The target is the biotin carboxyl carrier protein subunit of a bacterial acetyl-CoA carboxylase.

Target sequence: MSIEIESPMPGTVQEIFVTVGDRLDADEQIIVLEAMKMEHSIFTPAEGVVTDVLVEEDQKVEARQVLVLLESPE

Starting nanobody, numbered sequentially: QVQLVESGGGLVQPRGSLRLSCAASGFVSSILRISWYRQAPGKEREMVSTIVIRNDKTNYSDSVKGRFTISRDNAKNTVYLHMNSLKPEDTAVYYCNALARKGDPWGQGTQVTVSS

Backbone model:
Amino acid sequence: MSIEIESPMPGTVQEIFVTVGDRLDADEQIIVLEAMKMEHSIFTPAEGVVTDVLVEEDQKVEARQVLVLLESPE
Amino acid sequence: QVQLVESGGGLVQPRGSLRLSCAASGFVSSILRISWYRQAPGKEREMVSTIVIRNDKTNYSDSVKGRFTISRDNAKNTVYLHMNSLKPEDTAVYYCNALARKGDPWGQGTQVTVSS
Repeated sequence: MSIEIESPMPGTVQEIFVTVGDRLDADEQIIVLEAMKMEHSIFTPAEGVVTDVLVEEDQKVEARQVLVLLESPE
Repeated sequence: QVQLVESGGGLVQPRGSLRLSCAASGFVSSILRISWYRQAPGKEREMVSTIVIRNDKTNYSDSVKGRFTISRDNAKNTVYLHMNSLKPEDTAVYYCNALARKGDPWGQGTQVTVSS
């Protein structure tokens, strides 16, 4: 099952900690956004394998913009 | 769990140098980024420098650029903050922080005092 991990708010991608092929558990930190001069961490909602990273560091993103695709076993 | 222990703080004269260490233990393979923060009396804790473990990408606050260098030693699971050209305004408690896959633990801090 493919899971879209979205940005919860407008911001700037500060750091990306994952690459295609990484196997992750639920609740792992994958991206730090900067929003309103504060860091906001993005976490996996479920376990899975990263199939796509759709953003890069320093990229501005909007709310609901897809950042990472995760292939979940369920 | 990841634990962090800072060391290397002390009293130093202006324009002096000091090296801080942040030793990591526990589930160190989960660490994504190590950061140094500092907090002077009556001020908010502020970022000083960061290093991303995967690619060694570093960042520095404007107040320390050109004077401080962050580095790491994988064999010792230790991150260093090399502080040069120290000024009285660098006086603070320095903390290391890890951003891990799960959690973001802090060390207890180490005092740096730059005499005037």

Every structure and effect described here comes from computational prediction, not measurement.

## Variant 1: L32->I

The binder's L32, in CDR1, packs against F17 in a target loop. The predicted effect of L32->I on binding is a large reduction. The model cannot place this variant reliably. Isoleucine is equally hydrophobic but branches nearer the backbone, so shape probably matters here.

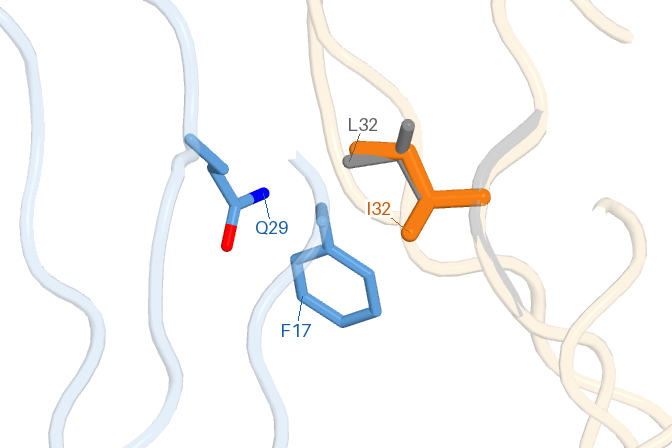
L32->I overlaid on the baseline pose near target F17 and Q29, with the old side chain gray, the new one orange and target residues blue. Here and below, any dashes link polar atoms that lie close in one sampled model; only those that persist from model to model count as bonds in the text.

## Variant 2: R33->A

R33, in CDR1, forms salt bridges with the target's strand residues E15 and E39. The R33->A variant, modelled with the target, is seemingly a much weaker binder. No dependable pose emerges, plausibly because alanine leaves both glutamates without their positive partner.

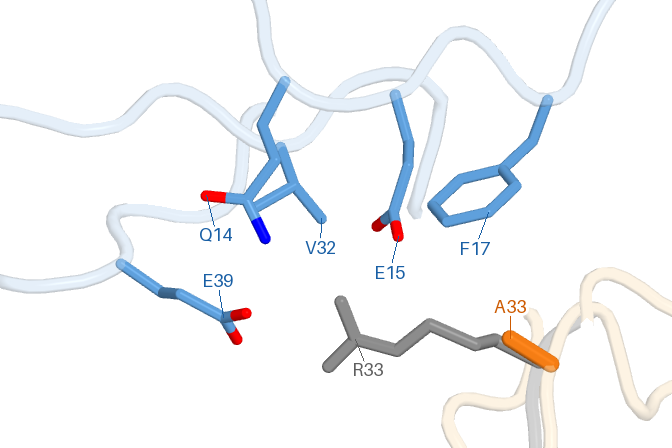
R33->A overlaid on the baseline pose near target E15, F17 and E39.

## Variant 3: L99->N

L99, in CDR3, rests against the target's F17 and Q29. L99->N is predicted to stabilize the complex and becomes the baseline.

Asparagine keeps that packing and adds a hydrogen bond to Q29, suggesting that a polar amide suits this spot. Elsewhere, the binder's K57 gains a salt bridge to E15 and its D104 a hydrogen bond to S41. Its V52 loses packing on E15, and G103 a backbone hydrogen bond to Q29.

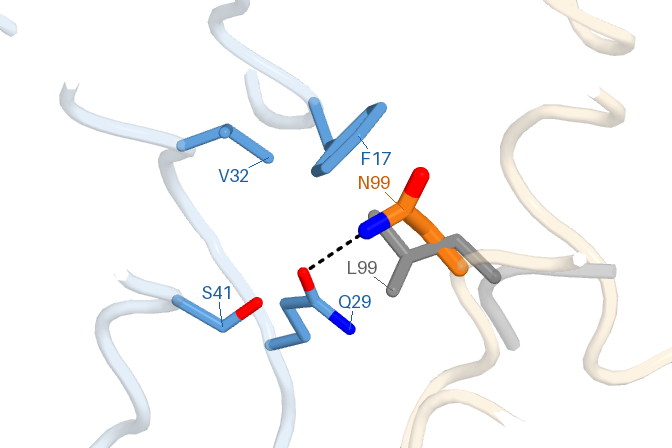
L99->N beside target F17, Q29, V32 and S41.

## Variant 4: R33->H, T50->N, N99->M

R33 pairs with the target's E15 and E39, T50 in CDR2 grazes E15, and N99 hydrogen-bonds to Q29. Together, these substitutions sharply reduce predicted binding, leaving the pose uncertain. Histidine is short and mostly uncharged, and methionine lacks an amide, but no single culprit can be named.

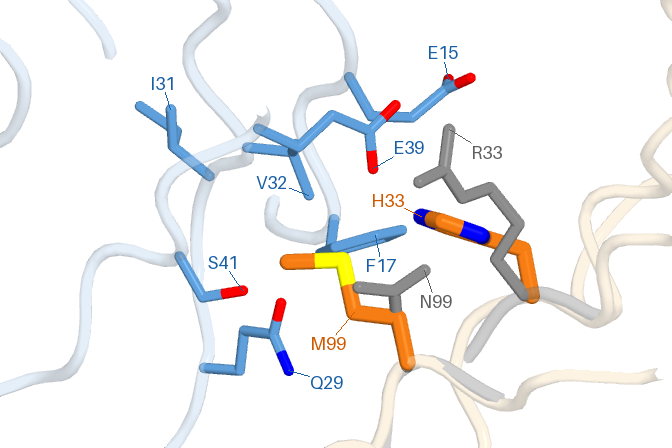
R33->H and N99->M overlaid on the baseline pose near target E15, Q29 and E39.

## Variant 5: L32->A, N99->R, D104->E

L32 and N99 contact the target's F17, while N99 and its CDR3 neighbor D104 hydrogen-bond to Q29. The modelled variant appears to bind far more weakly and finds no convincing placement. Shrinking one side chain while lengthening the others may spoil the fit.

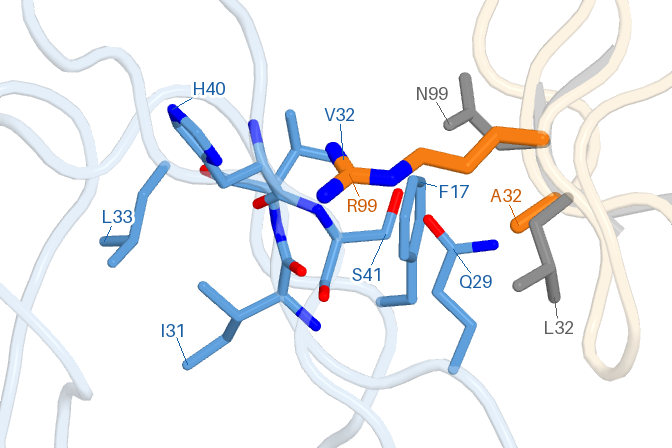
L32->A and N99->R overlaid on the baseline pose near target F17, Q29 and S41.

## Variant 6: I34->M, R54->K, G103->S

I34 in CDR1 and R54 in CDR2 make no consistent target contact in the baseline, and G103 in CDR3 only brushes Q29 and F43. The combination is predicted to stabilize the complex, and all three substitutions are carried forward.

The new residues touch the target no more than the old ones. The binder's V52 regains its packing on E15, while K102 loses a hydrogen bond to the target's A26 backbone. These contacts do not clearly explain the gain.

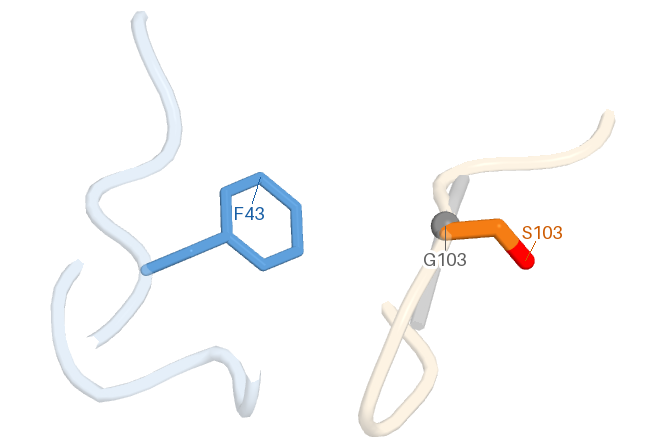
G103->S beside target F43.

## Variant 7: L32->M

L32 still lies against the target's F17. The computed effect of L32->M is a steep drop in binding, with no trustworthy pose. Flexible, unbranched methionine may not reproduce leucine's fit against the ring.

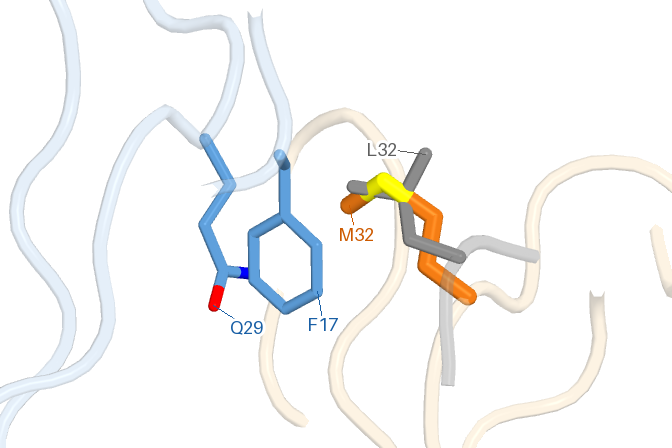
L32->M beside target F17 and Q29.

## Variant 8: R33->Y, N99->F, R101->S

R33 pairs with the target's E15 and E39, and N99 bonds to Q29. R101, in CDR3, forms a salt bridge with E28 and a backbone hydrogen bond with Q29. This variant models as a much weaker binder, with an unresolved pose. Losing both arginines probably hurts on this acidic surface, and the new rings may crowd it.

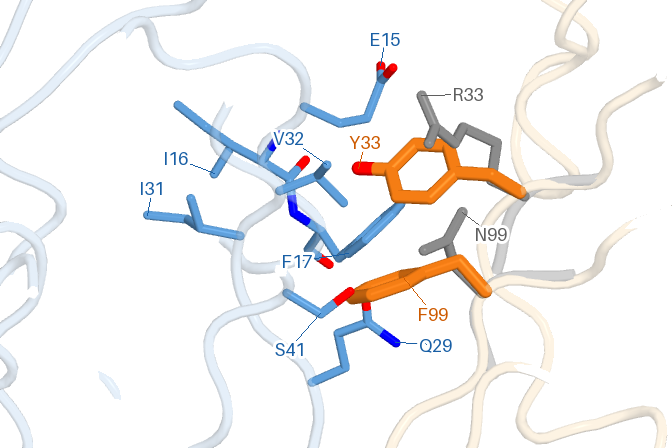
R33->Y and N99->F overlaid on the baseline pose near target E15, F17 and Q29.

## Variant 9: N99->R, A100->L, S103->G

In CDR3, N99 and the backbone of A100 hydrogen-bond to the target's Q29, which S103 barely reaches. These substitutions are predicted to destabilize the complex severely. No reliable arrangement is found, perhaps because larger side chains keep the loop away from Q29.

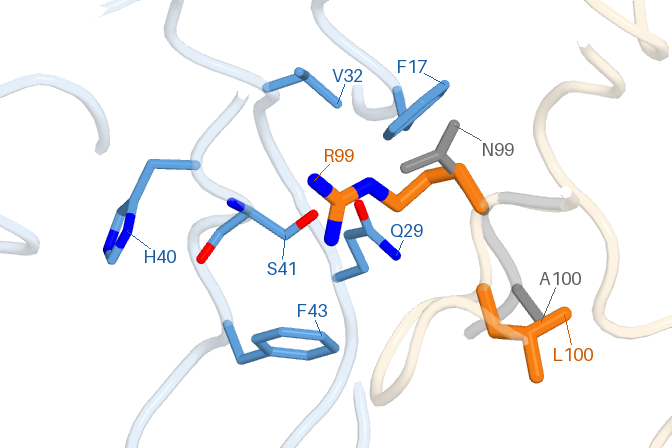
N99->R and A100->L overlaid on the baseline pose near target F17, Q29 and F43.

## Variant 10: S103->G

S103 lightly touches the target's Q29 and F43. The predicted effect of S103->G alone is about neutral, so the baseline keeps serine.

Glycine is just as peripheral, though the binder's K102 recovers its bond to the A26 backbone and packs against D27. This suggests that variant 6 owes its gain mainly to I34->M, R54->K or both, and variant 9 its loss to positions 99 or 100.

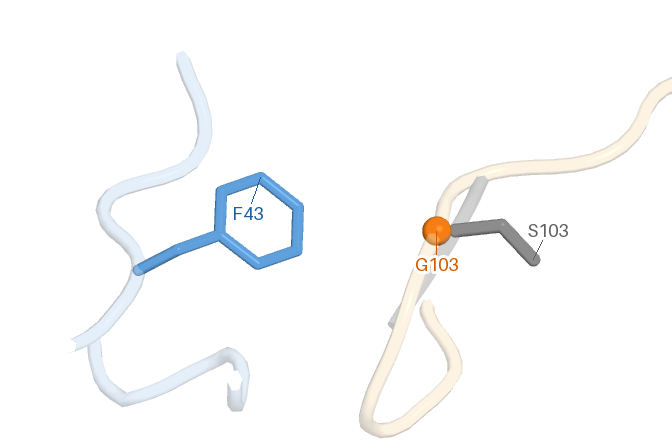
S103->G beside target F43.

## Variant 11: N99->D

N99 packs against the target's F17 and Q29, hydrogen-bonding to the latter. The N99->D variant is seemingly a far weaker binder in the model, which cannot settle on a pose. Aspartate is similar in size, but puts negative charge against an acidic target. Both leucine and asparagine, which give bound poses, are neutral.

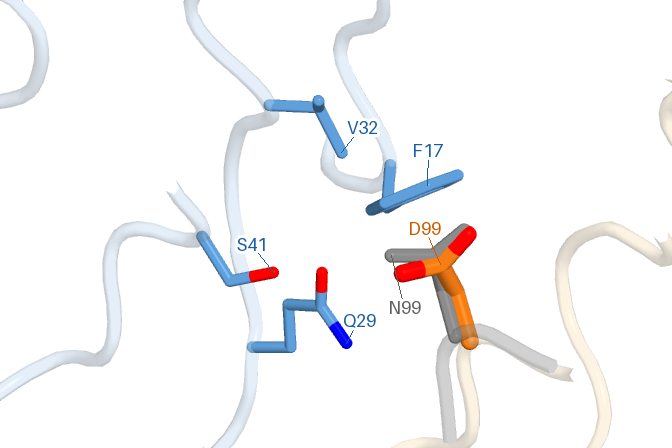
N99->D beside target F17, Q29, V32 and S41.

## Variant 12: V52->H

V52, in CDR2, sits against the target's E15. V52->H is computed to destabilize the complex greatly, leaving its geometry in doubt. The larger ring may crowd E15, which also partners the binder's R33 and K57.

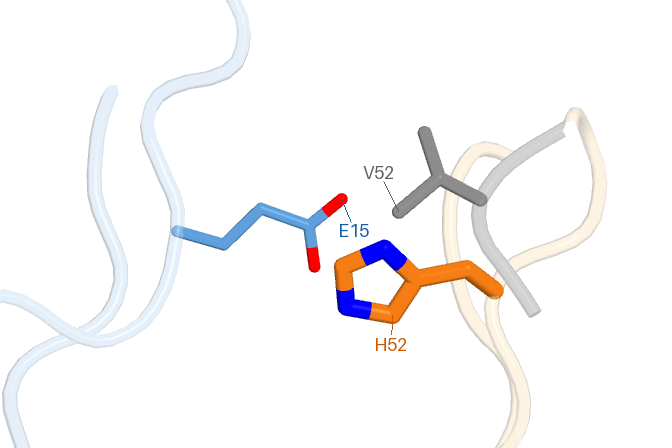
V52->H beside target E15.

## Variant 13: K57->P, N99->S, K102->L

K57, in CDR2, forms salt bridges with the target's E15 and E57. In CDR3, N99 bonds to Q29 and K102 leans on E28. The predicted effect is a large loss of binding, without a credible pose. Removing both positive charges may contribute, as may the shorter side chain at 99 or proline's backbone constraint.

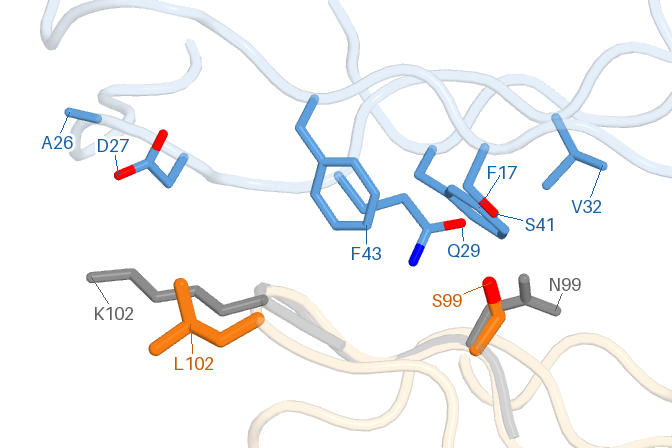
N99->S and K102->L overlaid on the baseline pose near target F17, D27 and Q29.

## Variant 14: L32->P

L32 supplies hydrophobic contact with the target's F17. Modelled with L32->P, the nanobody seems a much poorer binder and cannot be positioned with confidence. Proline has less reach and may distort CDR1, again suggesting a need for leucine's shape.

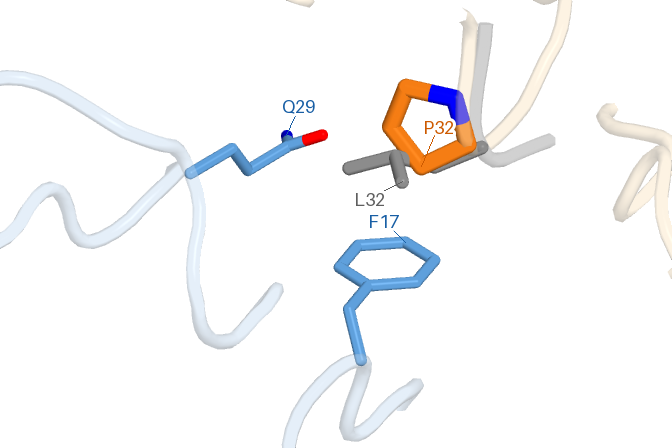
L32->P beside target F17 and Q29.

## Variant 15: R101->I

R101 holds the target's E28 through its side chain and Q29 through its backbone. R101->I strongly destabilizes the predicted complex, and no clear pose remains. Isoleucine could in principle keep the backbone bond, so the missing salt bridge is a likely cause.

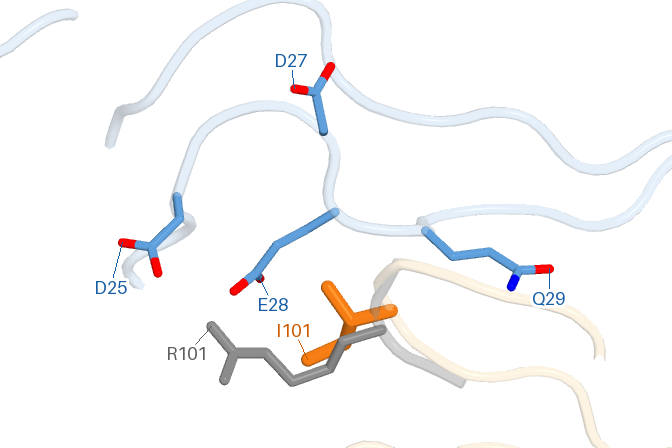
R101->I overlaid on the baseline pose near target D25, D27, E28 and Q29.

## Variant 16: L32->F, R33->K, K102->T

L32 touches the target's F17, R33 pairs with E15 and E39, and K102 contacts E28. The computed effect is a large reduction in binding, with the placement uncertain. Lysine keeps the charge but lacks arginine's broad hydrogen-bonding group. Since position 32 is already sensitive, this variant cannot show whether lysine alone would do.

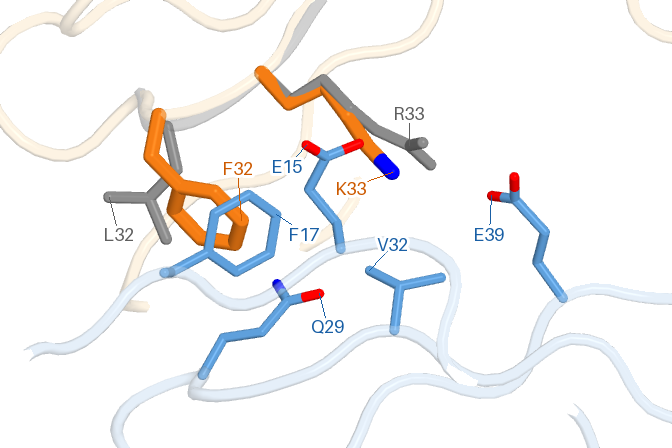
L32->F and R33->K overlaid on the baseline pose near target E15, F17 and E39.

## Variant 17: D104->N

D104 hydrogen-bonds to the target's Q29 and S41. The modelled D104->N variant is seemingly a stronger binder and becomes the baseline. Asparagine keeps both bonds, and the binder's K102 gains a salt bridge to D25. Shedding a negative charge probably eases repulsion from the acidic target.

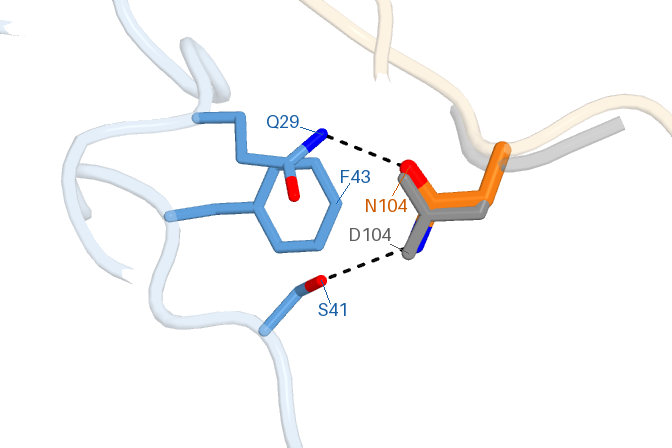
D104->N beside target Q29, S41 and F43.

## What the predictions favor

The best design carries I34->M, R54->K, L99->N, G103->S and D104->N. It has a confidently modelled interface and is predicted to bind far better than the start.

Final sequence: QVQLVESGGGLVQPRGSLRLSCAASGFVSSILRMSWYRQAPGKEREMVSTIVIKNDKTNYSDSVKGRFTISRDNAKNTVYLHMNSLKPEDTAVYYCNANARKSNPWGQGTQVTVSS

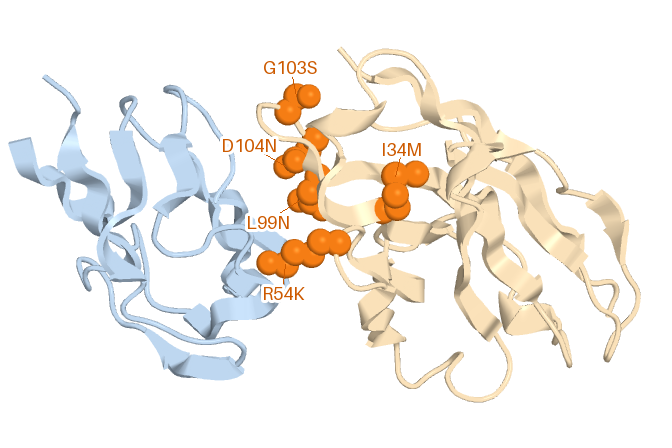
The final complex, with the target pale blue, the binder pale orange and side chains that differ from the start as orange spheres.

The predictions favor positive side chains facing the target's acidic residues: R33 for E15 and E39, K57 for E15 and E57, R101 for E28, and K102 for D25. Single substitutions support the two arginines, whereas these lysines were changed only in combinations. The binder's framework Y37 also hydrogen-bonds to E39.

Around the target's Q29, neutral amides are favored at binder positions 99 and 104, alongside backbone hydrogen bonds from A100 and R101. The target's F17 is best met by leucine at 32, and E15 by compact valine at 52. Position 103 accepts glycine or serine.

The changes to avoid are reshaping L32, stripping the charge from either arginine, placing an acid at 99 or 104, and probably adding bulk at 52, 99 or 100.